# A minibinder against a DUF473 protein from Methanotorris

A lysine stands out on one helix of the target, the DUF473 domain-containing protein from Methanotorris. It offers both a charged tip and a greasy stem, beside a patch of leucines.

Target sequence: MRIIALAGISPHALSELIKNHIKTLNLKSADNLLALKSVDVGDFVFITSVVKDDIIPGTEGIIGRIRKISIIHQKTPPEVSEERECVVGKVQIEMIGFGTCVDIAEMEVLSPLILDVVMKSIY

Starting binder, 65 residues: MKEFSKEMREILEKLKEGVKKGEVDEKFLERLYEEAKKLSETDQLILSRVVEEILNADPKIFKNN

Here is the predicted structure of the unmutated complex.
């Protein structure tokens, strides 16, 4: 199946998703924010702790279904915080199962990462 | 799967081209952000995050003008 990837997701977040079968991720990277702009509620995603540039055929991850999406603007005055994060993507994921990347369908800078994946198991 | 708006795609393509040519200077960004005023607020914020990551990854881009 051809699927958008959410890359570099913390192992802790993946562990919670596996344990609870549902979790809301807080995404801040440019790559993951661009991915969120390319998906809708009900779409499938491939979720991995492997960073975008390191994903290759054989990379394993979670296949999830999007339940909710929001992109939230958080303004923090520069003088109050050293963090300059003005945007966070929140995505609620329902775990469908485990999958394996079998090919890189599209990989380009400033574009969503699209993979061909096969379902390994359903839980 | 959704596609980006036409305006956002055009802006991202200009940014890609500027990075490839090493032409992402202050004037380039001023023009880019002026064009970006047509975007939704969300897309403007995402573009700012994209530019921030590009500048942090290769600060030497500005030296090649």
């Amino acid at each position: 199946m051809r699927i958008i990837a959410l890359a570099g997701i913390s192992p802790h977040a993946l562990s919670e998703l596996i344990k609870n079968h549902i979790k809301t991720l807080n995404l801040k990277s440019a790559d993951n924010l661009l991915a969120l702009k390319s998906v809708d509620v009900g779409d499938f995603v491939f979720i991995t702790s492997v960073v975008k540039d390191d994903i290759i055929p054989g990379t394993e991850g979670i296949i999830g279904r999007i339940r909710k999406i929001s992109i939230i603007h958080q303004k923090t005055p520069p003088e109050v915080s050293e963090e300059r994060e003005c945007v966070v993507g929140k995505v609620q994921i329902e775990m469908i199962g485990f999958g394996t990347c079998v090919d890189i369908a599209e990989m380009e800078v400033l574009s969503p990462l699209i993979l061909d994946v096969v379902m390994k198991s359903i839980y | 799967m959704k596609e980006f708006s036409k305006e956002m795609r055009e802006i991202l393509e200009k940014l890609k081209e500027g990075v490839k040519k090493g032409e992402v200077d202050e004037k380039f960004l001023e023009r880019l952000y002026e064009e970006a005023k047509k975007l939704s607020e969300t897309d403007q914020l995402i573009l700012s995050r994209v530019v921030e990551e590009i500048l942090n990854a290769d600060p030497k881009i500005f030296k090649n003008n």

That lysine is target Lys37. The binder's third helix lies across the target helix carrying it and reaches the neighbouring strands. Its first helix meets the target loop around Leu110, and its N-terminal loop runs past target Ser38. All structures and binding changes here are computed predictions, not measurements.

Each trial makes replacements in the parent, the best binder so far. The contact partners named are always target residues.

## The central helix and its flanks

Trial 1 changes Met8 to Phe in the first helix and Val50 to Gly in the third. Predicted binding is better than the parent's. Met8 has no steady contact, whereas Phe8 rests against target Leu34 and Lys37. Gly50 gives up valine's packing with Ala30, Leu34 and Leu110, only grazing the surface. The added aromatic cover plausibly outweighs that loss, though neither replacement is isolated. Both carry forward.

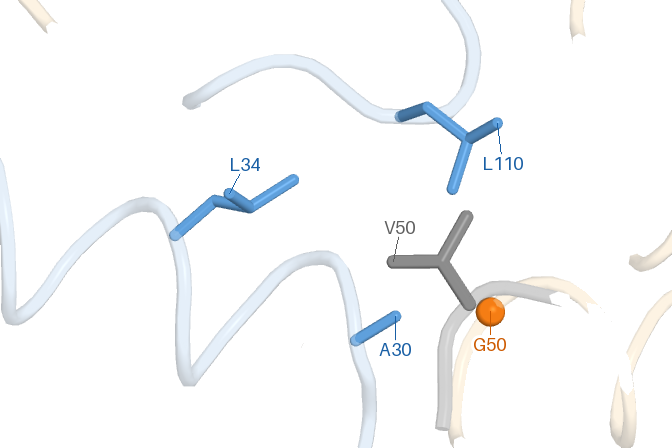
Val50 to Gly beside target Ala30, Leu34 and Leu110, with the old side chain gray, the new one orange and target residues blue. In every panel, a dashed line is a polar contact in that particular model; some don't hold up in repeat predictions, and the text doesn't count them.

With Phe8 to Asp and, in the C-terminal tail, Asn64 to Asp, the trial 2 binder is expected to bind far worse. It finds no reliable pose. Asn64 only brushes the target, so the likelier cause is a carboxylate replacing the ring against hydrophobic Leu34.

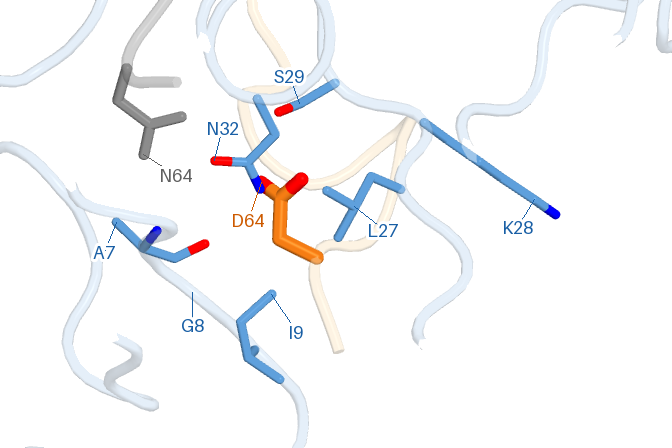
Asn64 to Asp, overlaid on the parent's pose, with target Leu27, Lys28 and Ser29.

After Asp43 to Glu and Leu45 to Lys in the third helix, trial 3 is predicted to bind far more loosely. In the parent, Asp43 pairs with target Lys37 and Leu45 lies on the strand at Val87. The variant cannot be placed confidently, so disruption of either contact is only an inference.

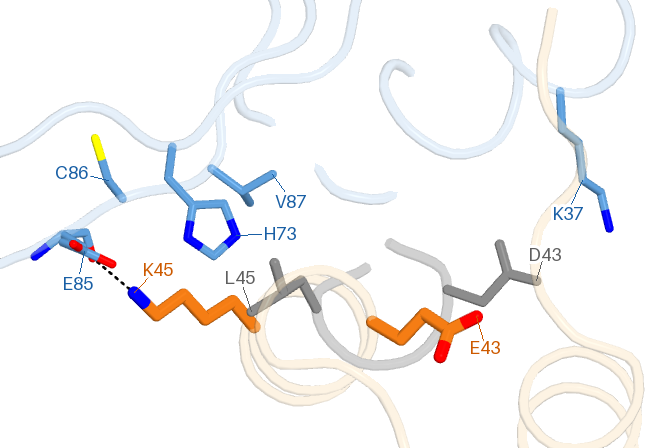
Leu45 to Lys and Asp43 to Glu, with target Lys37, His73 and Val87.

Trial 4 combines Lys16 to Arg and Val19 to Ile in the first helix with Glu53 to Asp in the third, producing tighter predicted binding. Arg16 trades a salt bridge to target Glu108 for hydrogen bonds to the Val109 and Leu110 backbone, a job that suits its broad guanidinium group. Ile19 only skims Val109, and Asp53 keeps the backbone hydrogen bond to Ala30. Binder Leu12 and Ile54 gain packing on the target loop, while Thr42 leaves Ile71 and bonds to His73. All three replacements pass into the new parent.

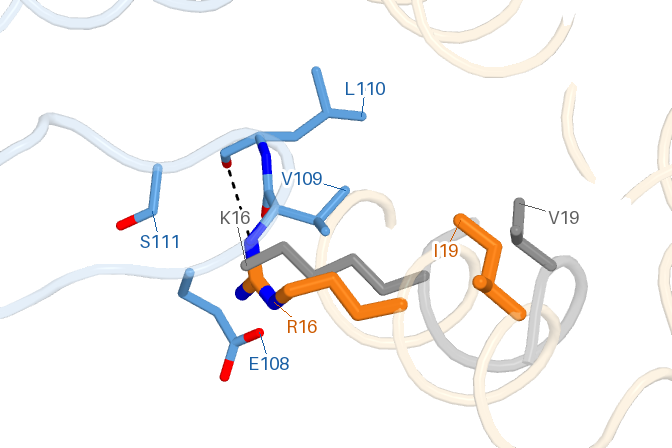
Lys16 to Arg and Val19 to Ile beside the target loop from Glu108 to Ser111.

## The N-terminal loop and the rim

In trial 5, with Phe4 to Tyr, Arg16 to Lys and Glu41 to Lys, modelled engagement wanes. Tyr4, in the N-terminal loop, keeps the ring's contacts with target Leu34, Lys37 and Pro112 and adds hydrogen bonds to Ser38 and the Leu34 backbone. Lys41, on the third helix, turns a like-charge encounter with Glu85 into a salt bridge. These apparent gains may be outweighed by losing Arg16's backbone bonds.

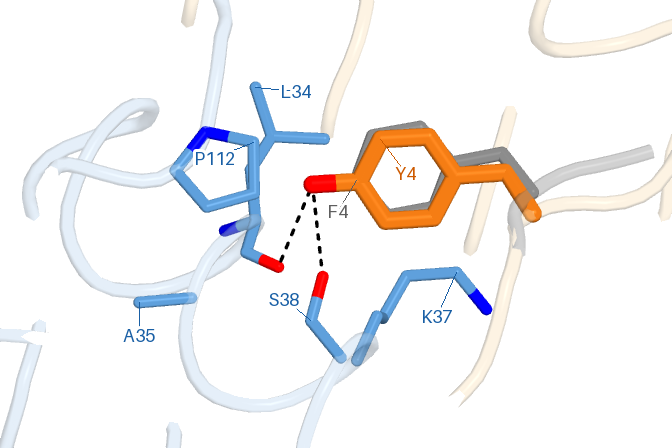
Phe4 to Tyr among target Leu34, Lys37, Ser38 and Pro112.

Following Phe4 to Tyr, Arg16 to Lys and Ile54 to Thr in trial 6, the target is predicted to be bound worse than by the parent. Tyr4 makes the same extra bonds, and Lys16 again bonds to target Ser111 instead of the loop backbone. On the third helix, the smaller, polar Thr54 loses most of isoleucine's packing against Val109 and Leu110. A looser hold on that loop could explain both trials.

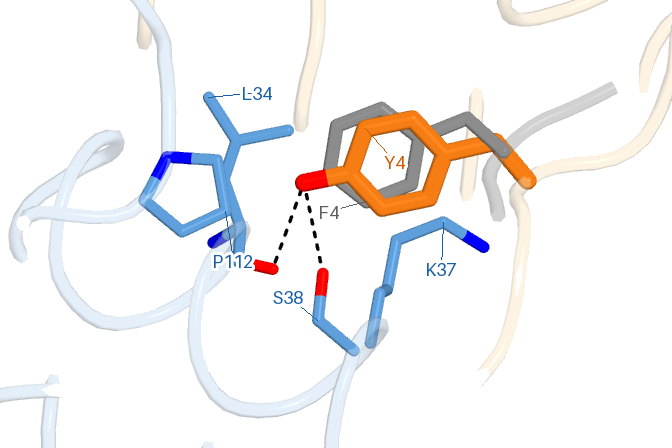
Phe4 to Tyr, with target Leu34, Lys37, Ser38 and Pro112.

Predicted binding after Lys2 to Ile, Phe4 to Leu and Arg16 to His, in trial 7, is far worse than the parent's. Ile2 preserves the N-terminal loop's backbone bond to target Ser38 but cannot pair with Asp40. Leu4 no longer reaches Pro112, and His16 bonds to the backbone of Val109 but not Leu110. The cost may be spread across all three.

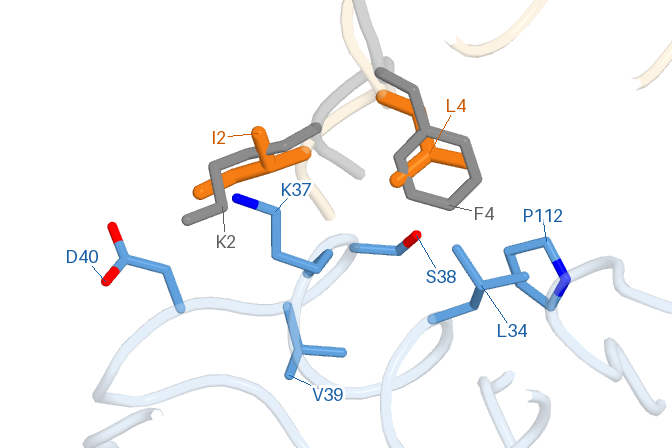
Lys2 to Ile and Phe4 to Leu, with target Leu34, Ser38, Asp40 and Pro112.

With Lys2 to Arg, Leu15 to Tyr and Leu45 to Ala, the trial 8 binder is expected to bind worse. Arg2 retains the links to target Ser38 and Asp40, and first-helix Tyr15 still touches Leu110. Ala45 contacts His73 and Val87 but loses Glu85, while binder Glu41 and Thr42 let go of His73. That suggests poorer seating on the strands.

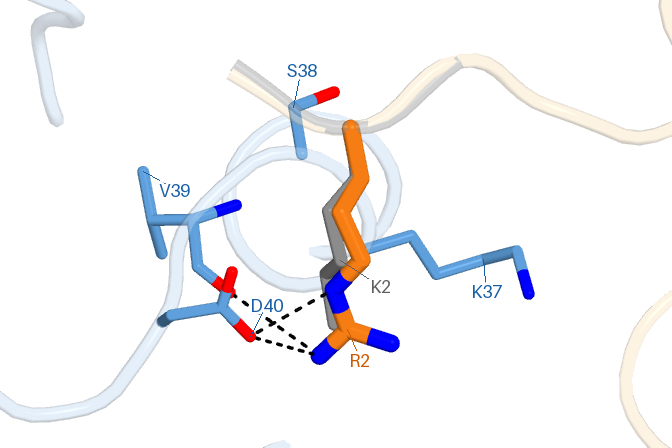
Lys2 to Arg beside target Lys37 through Asp40.

After Phe8 to Met, Glu13 to Leu and Arg16 to Glu, all in the first helix, trial 9 is predicted to bind much more loosely. Position 13 has no steady contact either way. Met8 merely grazes target Leu34, and Glu16 loses the backbone bonds while bringing negative charge near Glu108. Lost packing and repulsion probably both contribute.

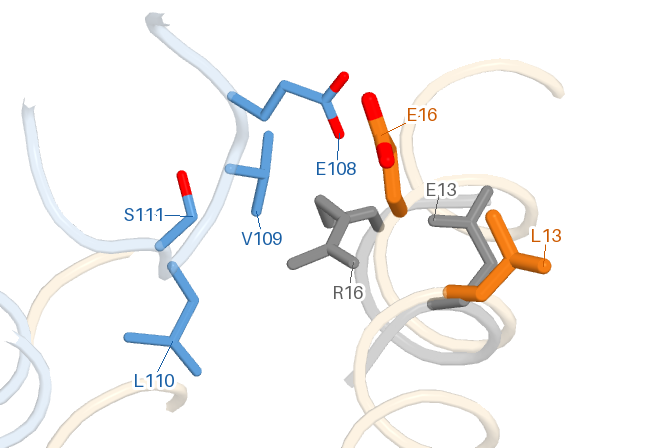
Arg16 to Glu and Glu13 to Leu, with target Glu108 through Ser111.

Trial 10 makes Met1 to Asp, Leu45 to Phe and Glu52 to Ala, producing looser computed binding. Phe45 still lies along target Glu85 to Val87. However, Asp1 abandons methionine's hydrophobic contacts with Ile4 and Ile114, and neighbouring Lys2 loses its bond to Ser38. Third-helix Ala52 also gives up a salt bridge to Arg84, so the losses appear to lie at the rim.

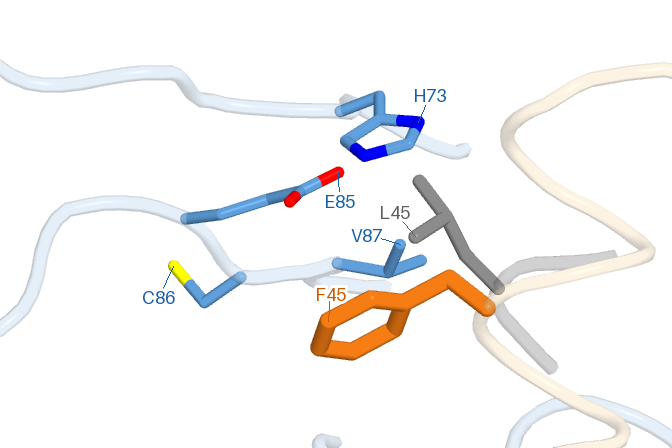
Leu45 to Phe against target His73, Glu85, Cys86 and Val87.

## Around target Ala30, Leu34 and Leu110

With Phe4 to Arg and Asp53 to Met in trial 11, modelled engagement falls sharply. No dependable pose emerges. Arginine would bring positive charge near target Lys37, and methionine lacks the carboxylate that bonds to the Ala30 backbone. Either could be responsible.

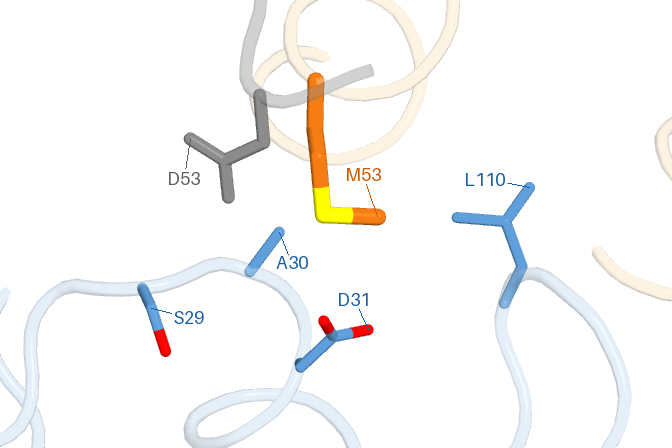
Asp53 to Met near target Ser29, Ala30 and Asp31.

Following Arg16 to Tyr, Ile46 to Phe and Ile54 to Phe in trial 12, the target is predicted to be bound far less well. The parent's Ile46, on the third helix, nestles against target Leu33, Leu34 and Lys37, and Ile54 against Val109 and Leu110. Rigid rings may crowd these sites, and tyrosine lacks arginine's donor groups, but the pose is too uncertain to tell.

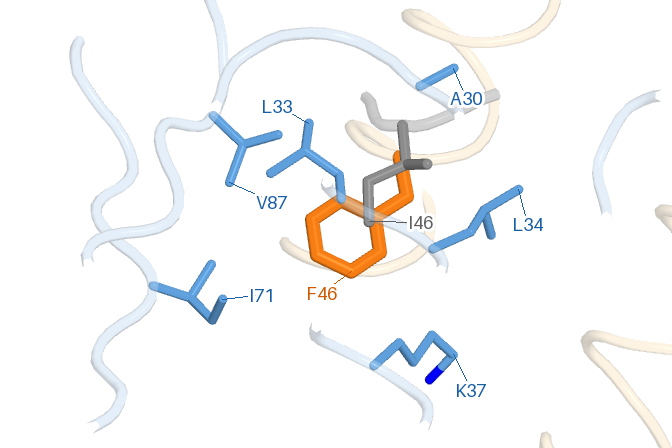
Ile46 to Phe among target Leu33, Leu34, Lys37 and Val87.

In trial 13, predicted binding after Phe4 to Met and Ile46 to Trp is far worse than the parent's. Met4 holds only target Leu34. Trp46 reaches Leu110 and bonds to the Ala30 backbone, but neither position now touches Lys37, and binder Arg16 loses its bond to Val109. The larger side chain seems to gain contacts at the expense of the original fit.

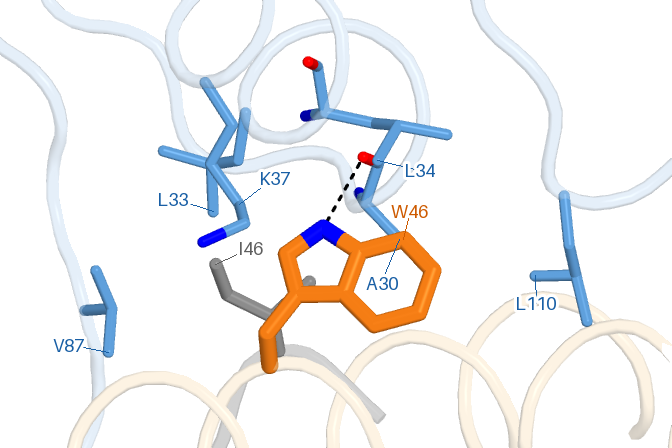
Ile46 to Trp, with target Ala30, Leu34, Lys37 and Leu110.

Given Phe4 to Asn, Arg16 to Lys and Leu45 to Val, the trial 14 binder is expected to bind much worse. Small, polar Asn4 scarcely reaches target Leu34 and Lys37, Lys16 swaps the backbone bonds for one to Ser111, and Val45 keeps only Val87. Binder Ile46 also slips off Lys37, so uncovering that lysine may again be costly.

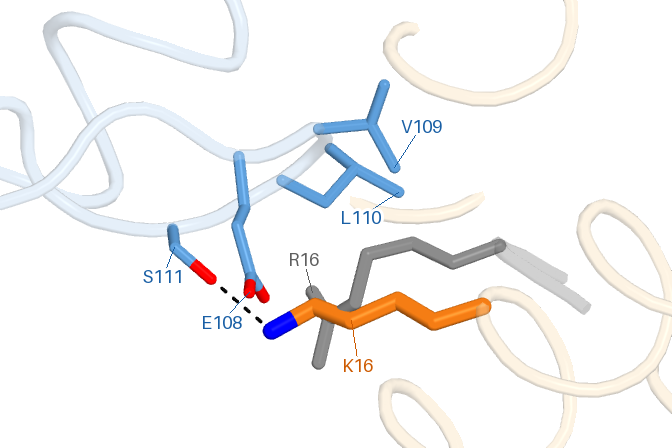
Arg16 to Lys beside target Val109, Leu110 and Ser111.

After Lys2 to Phe and Arg16 to His, trial 15 is predicted to bind far more loosely. There is no trustworthy pose to inspect. Both replacements remove positive charge near an acidic target residue, Asp40 and Glu108 respectively, which offers a possible explanation.

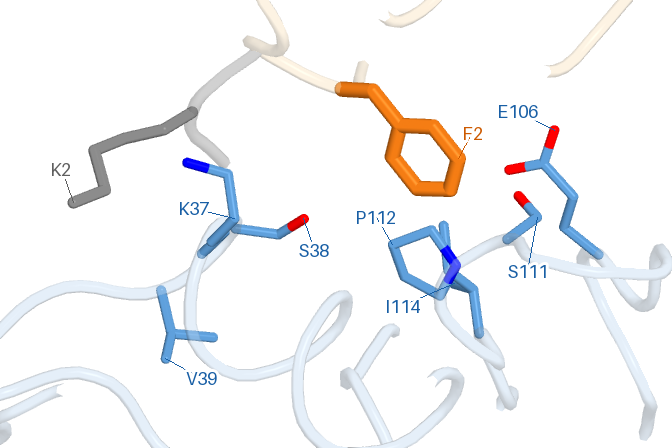
Lys2 to Phe, overlaid on the parent's pose, with target Ser38, Pro112 and Ile114.

Trial 16 combines Arg16 to Lys, Asp43 to Glu and Arg49 to Gln, producing much looser predicted binding. Glu43 keeps aspartate's charge yet loses the salt bridge to target Lys37, suggesting that length matters here. Third-helix Gln49 leaves Ala30 and bonds to the Lys28 and Val87 backbone, while Lys16 keeps the bond to Leu110 but not Val109. Binder Met1 and Lys2 also lose contacts, hinting at a wider shift.

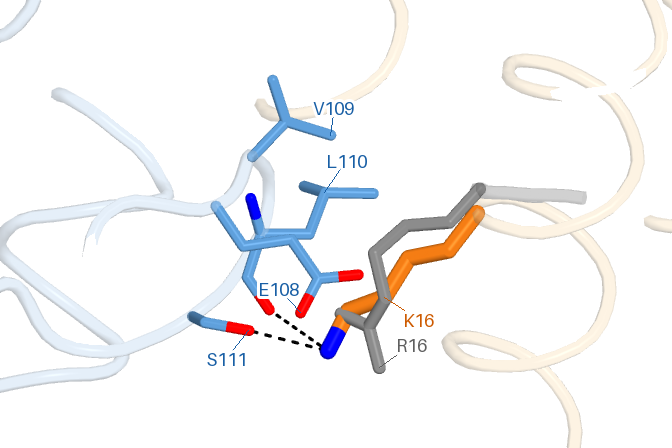
Arg16 to Lys, with target Glu108 through Ser111.

With Arg16 to Lys, Gly50 to Ala and Asp53 to Glu in trial 17, modelled engagement weakens. The local contacts do not readily explain it: Lys16 pairs with target Glu108 and bonds to Val109 and Ser111, Ala50 touches as lightly as glycine, and Glu53 still bonds to Ala30. Further away, binder Phe8 loses Lys37, and Glu41 and Thr42 lose His73.

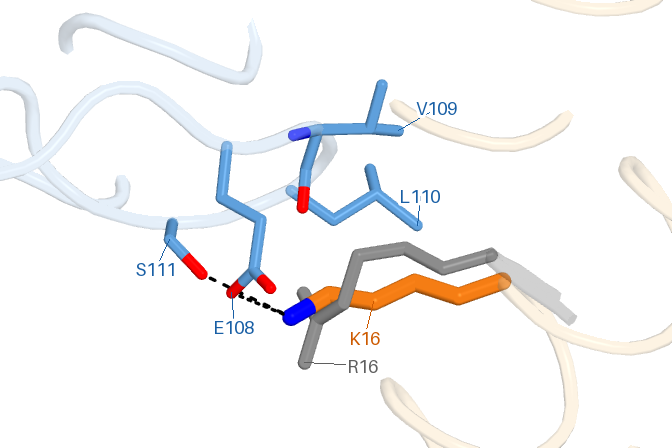
Arg16 to Lys near target Glu108, Val109 and Ser111.

Following Phe4 to Ala and Gly50 to Tyr in trial 18, the target is predicted to be bound far worse. The variant has no well-defined placement. Alanine presumably uncovers target Leu34 and Pro112, while tyrosine may not fit where the third helix passes Ala30 and Leu110.

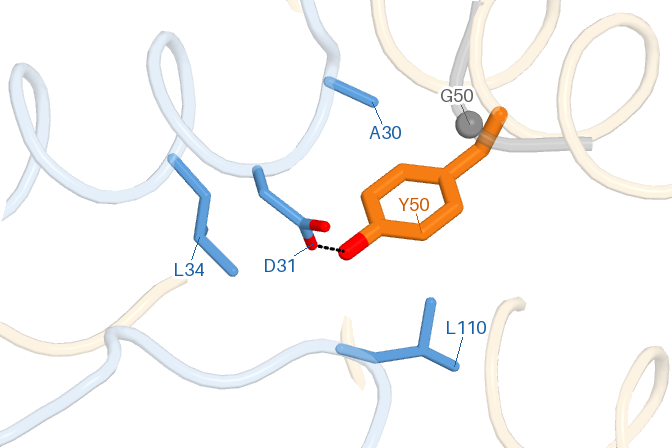
Gly50 to Tyr among target Ala30, Asp31, Leu34 and Leu110.

## The whole interface

The best design is that of trial 4, predicted to bind far better than the start. It carries Met8 to Phe, Lys16 to Arg, Val19 to Ile, Val50 to Gly and Glu53 to Asp.

Final sequence: MKEFSKEFREILEKLREGIKKGEVDEKFLERLYEEAKKLSETDQLILSRGVEDILNADPKIFKNN

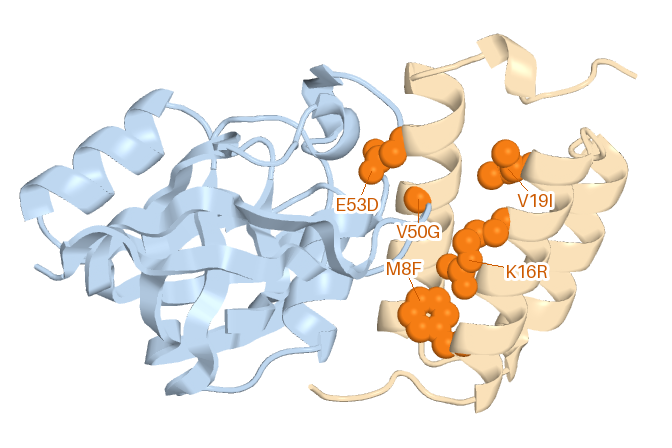
The final complex, with the target pale blue, the binder pale orange and side chains that differ from the start as orange spheres.

Because replacements always come in groups, preferences at single positions are inferences. The predictions favor hydrophobic cover over target Leu34 and Lys37, supplied by binder Phe4, Phe8 and Ile46, with the short Asp43 meeting the lysine's charge. At the target loop around Leu110, they favor Arg16 donating hydrogen bonds to the backbone, supported by aliphatic Leu12, Leu15 and Ile54. Near target Ala30, they favor a tiny residue at binder position 50 and a carboxylate at 53. At the rim, binder Met1 and Leu45 provide hydrophobic packing, while Lys2 and Glu52 complement target Asp40 and Arg84.

The predictions argue against small or charged replacements for the binder's phenylalanines at 4 and 8, bulky rings at 46 and 50, and an acid facing target Glu108. They also disfavor designs that gain new hydrogen bonds while giving up established contacts on the target's helix and loop.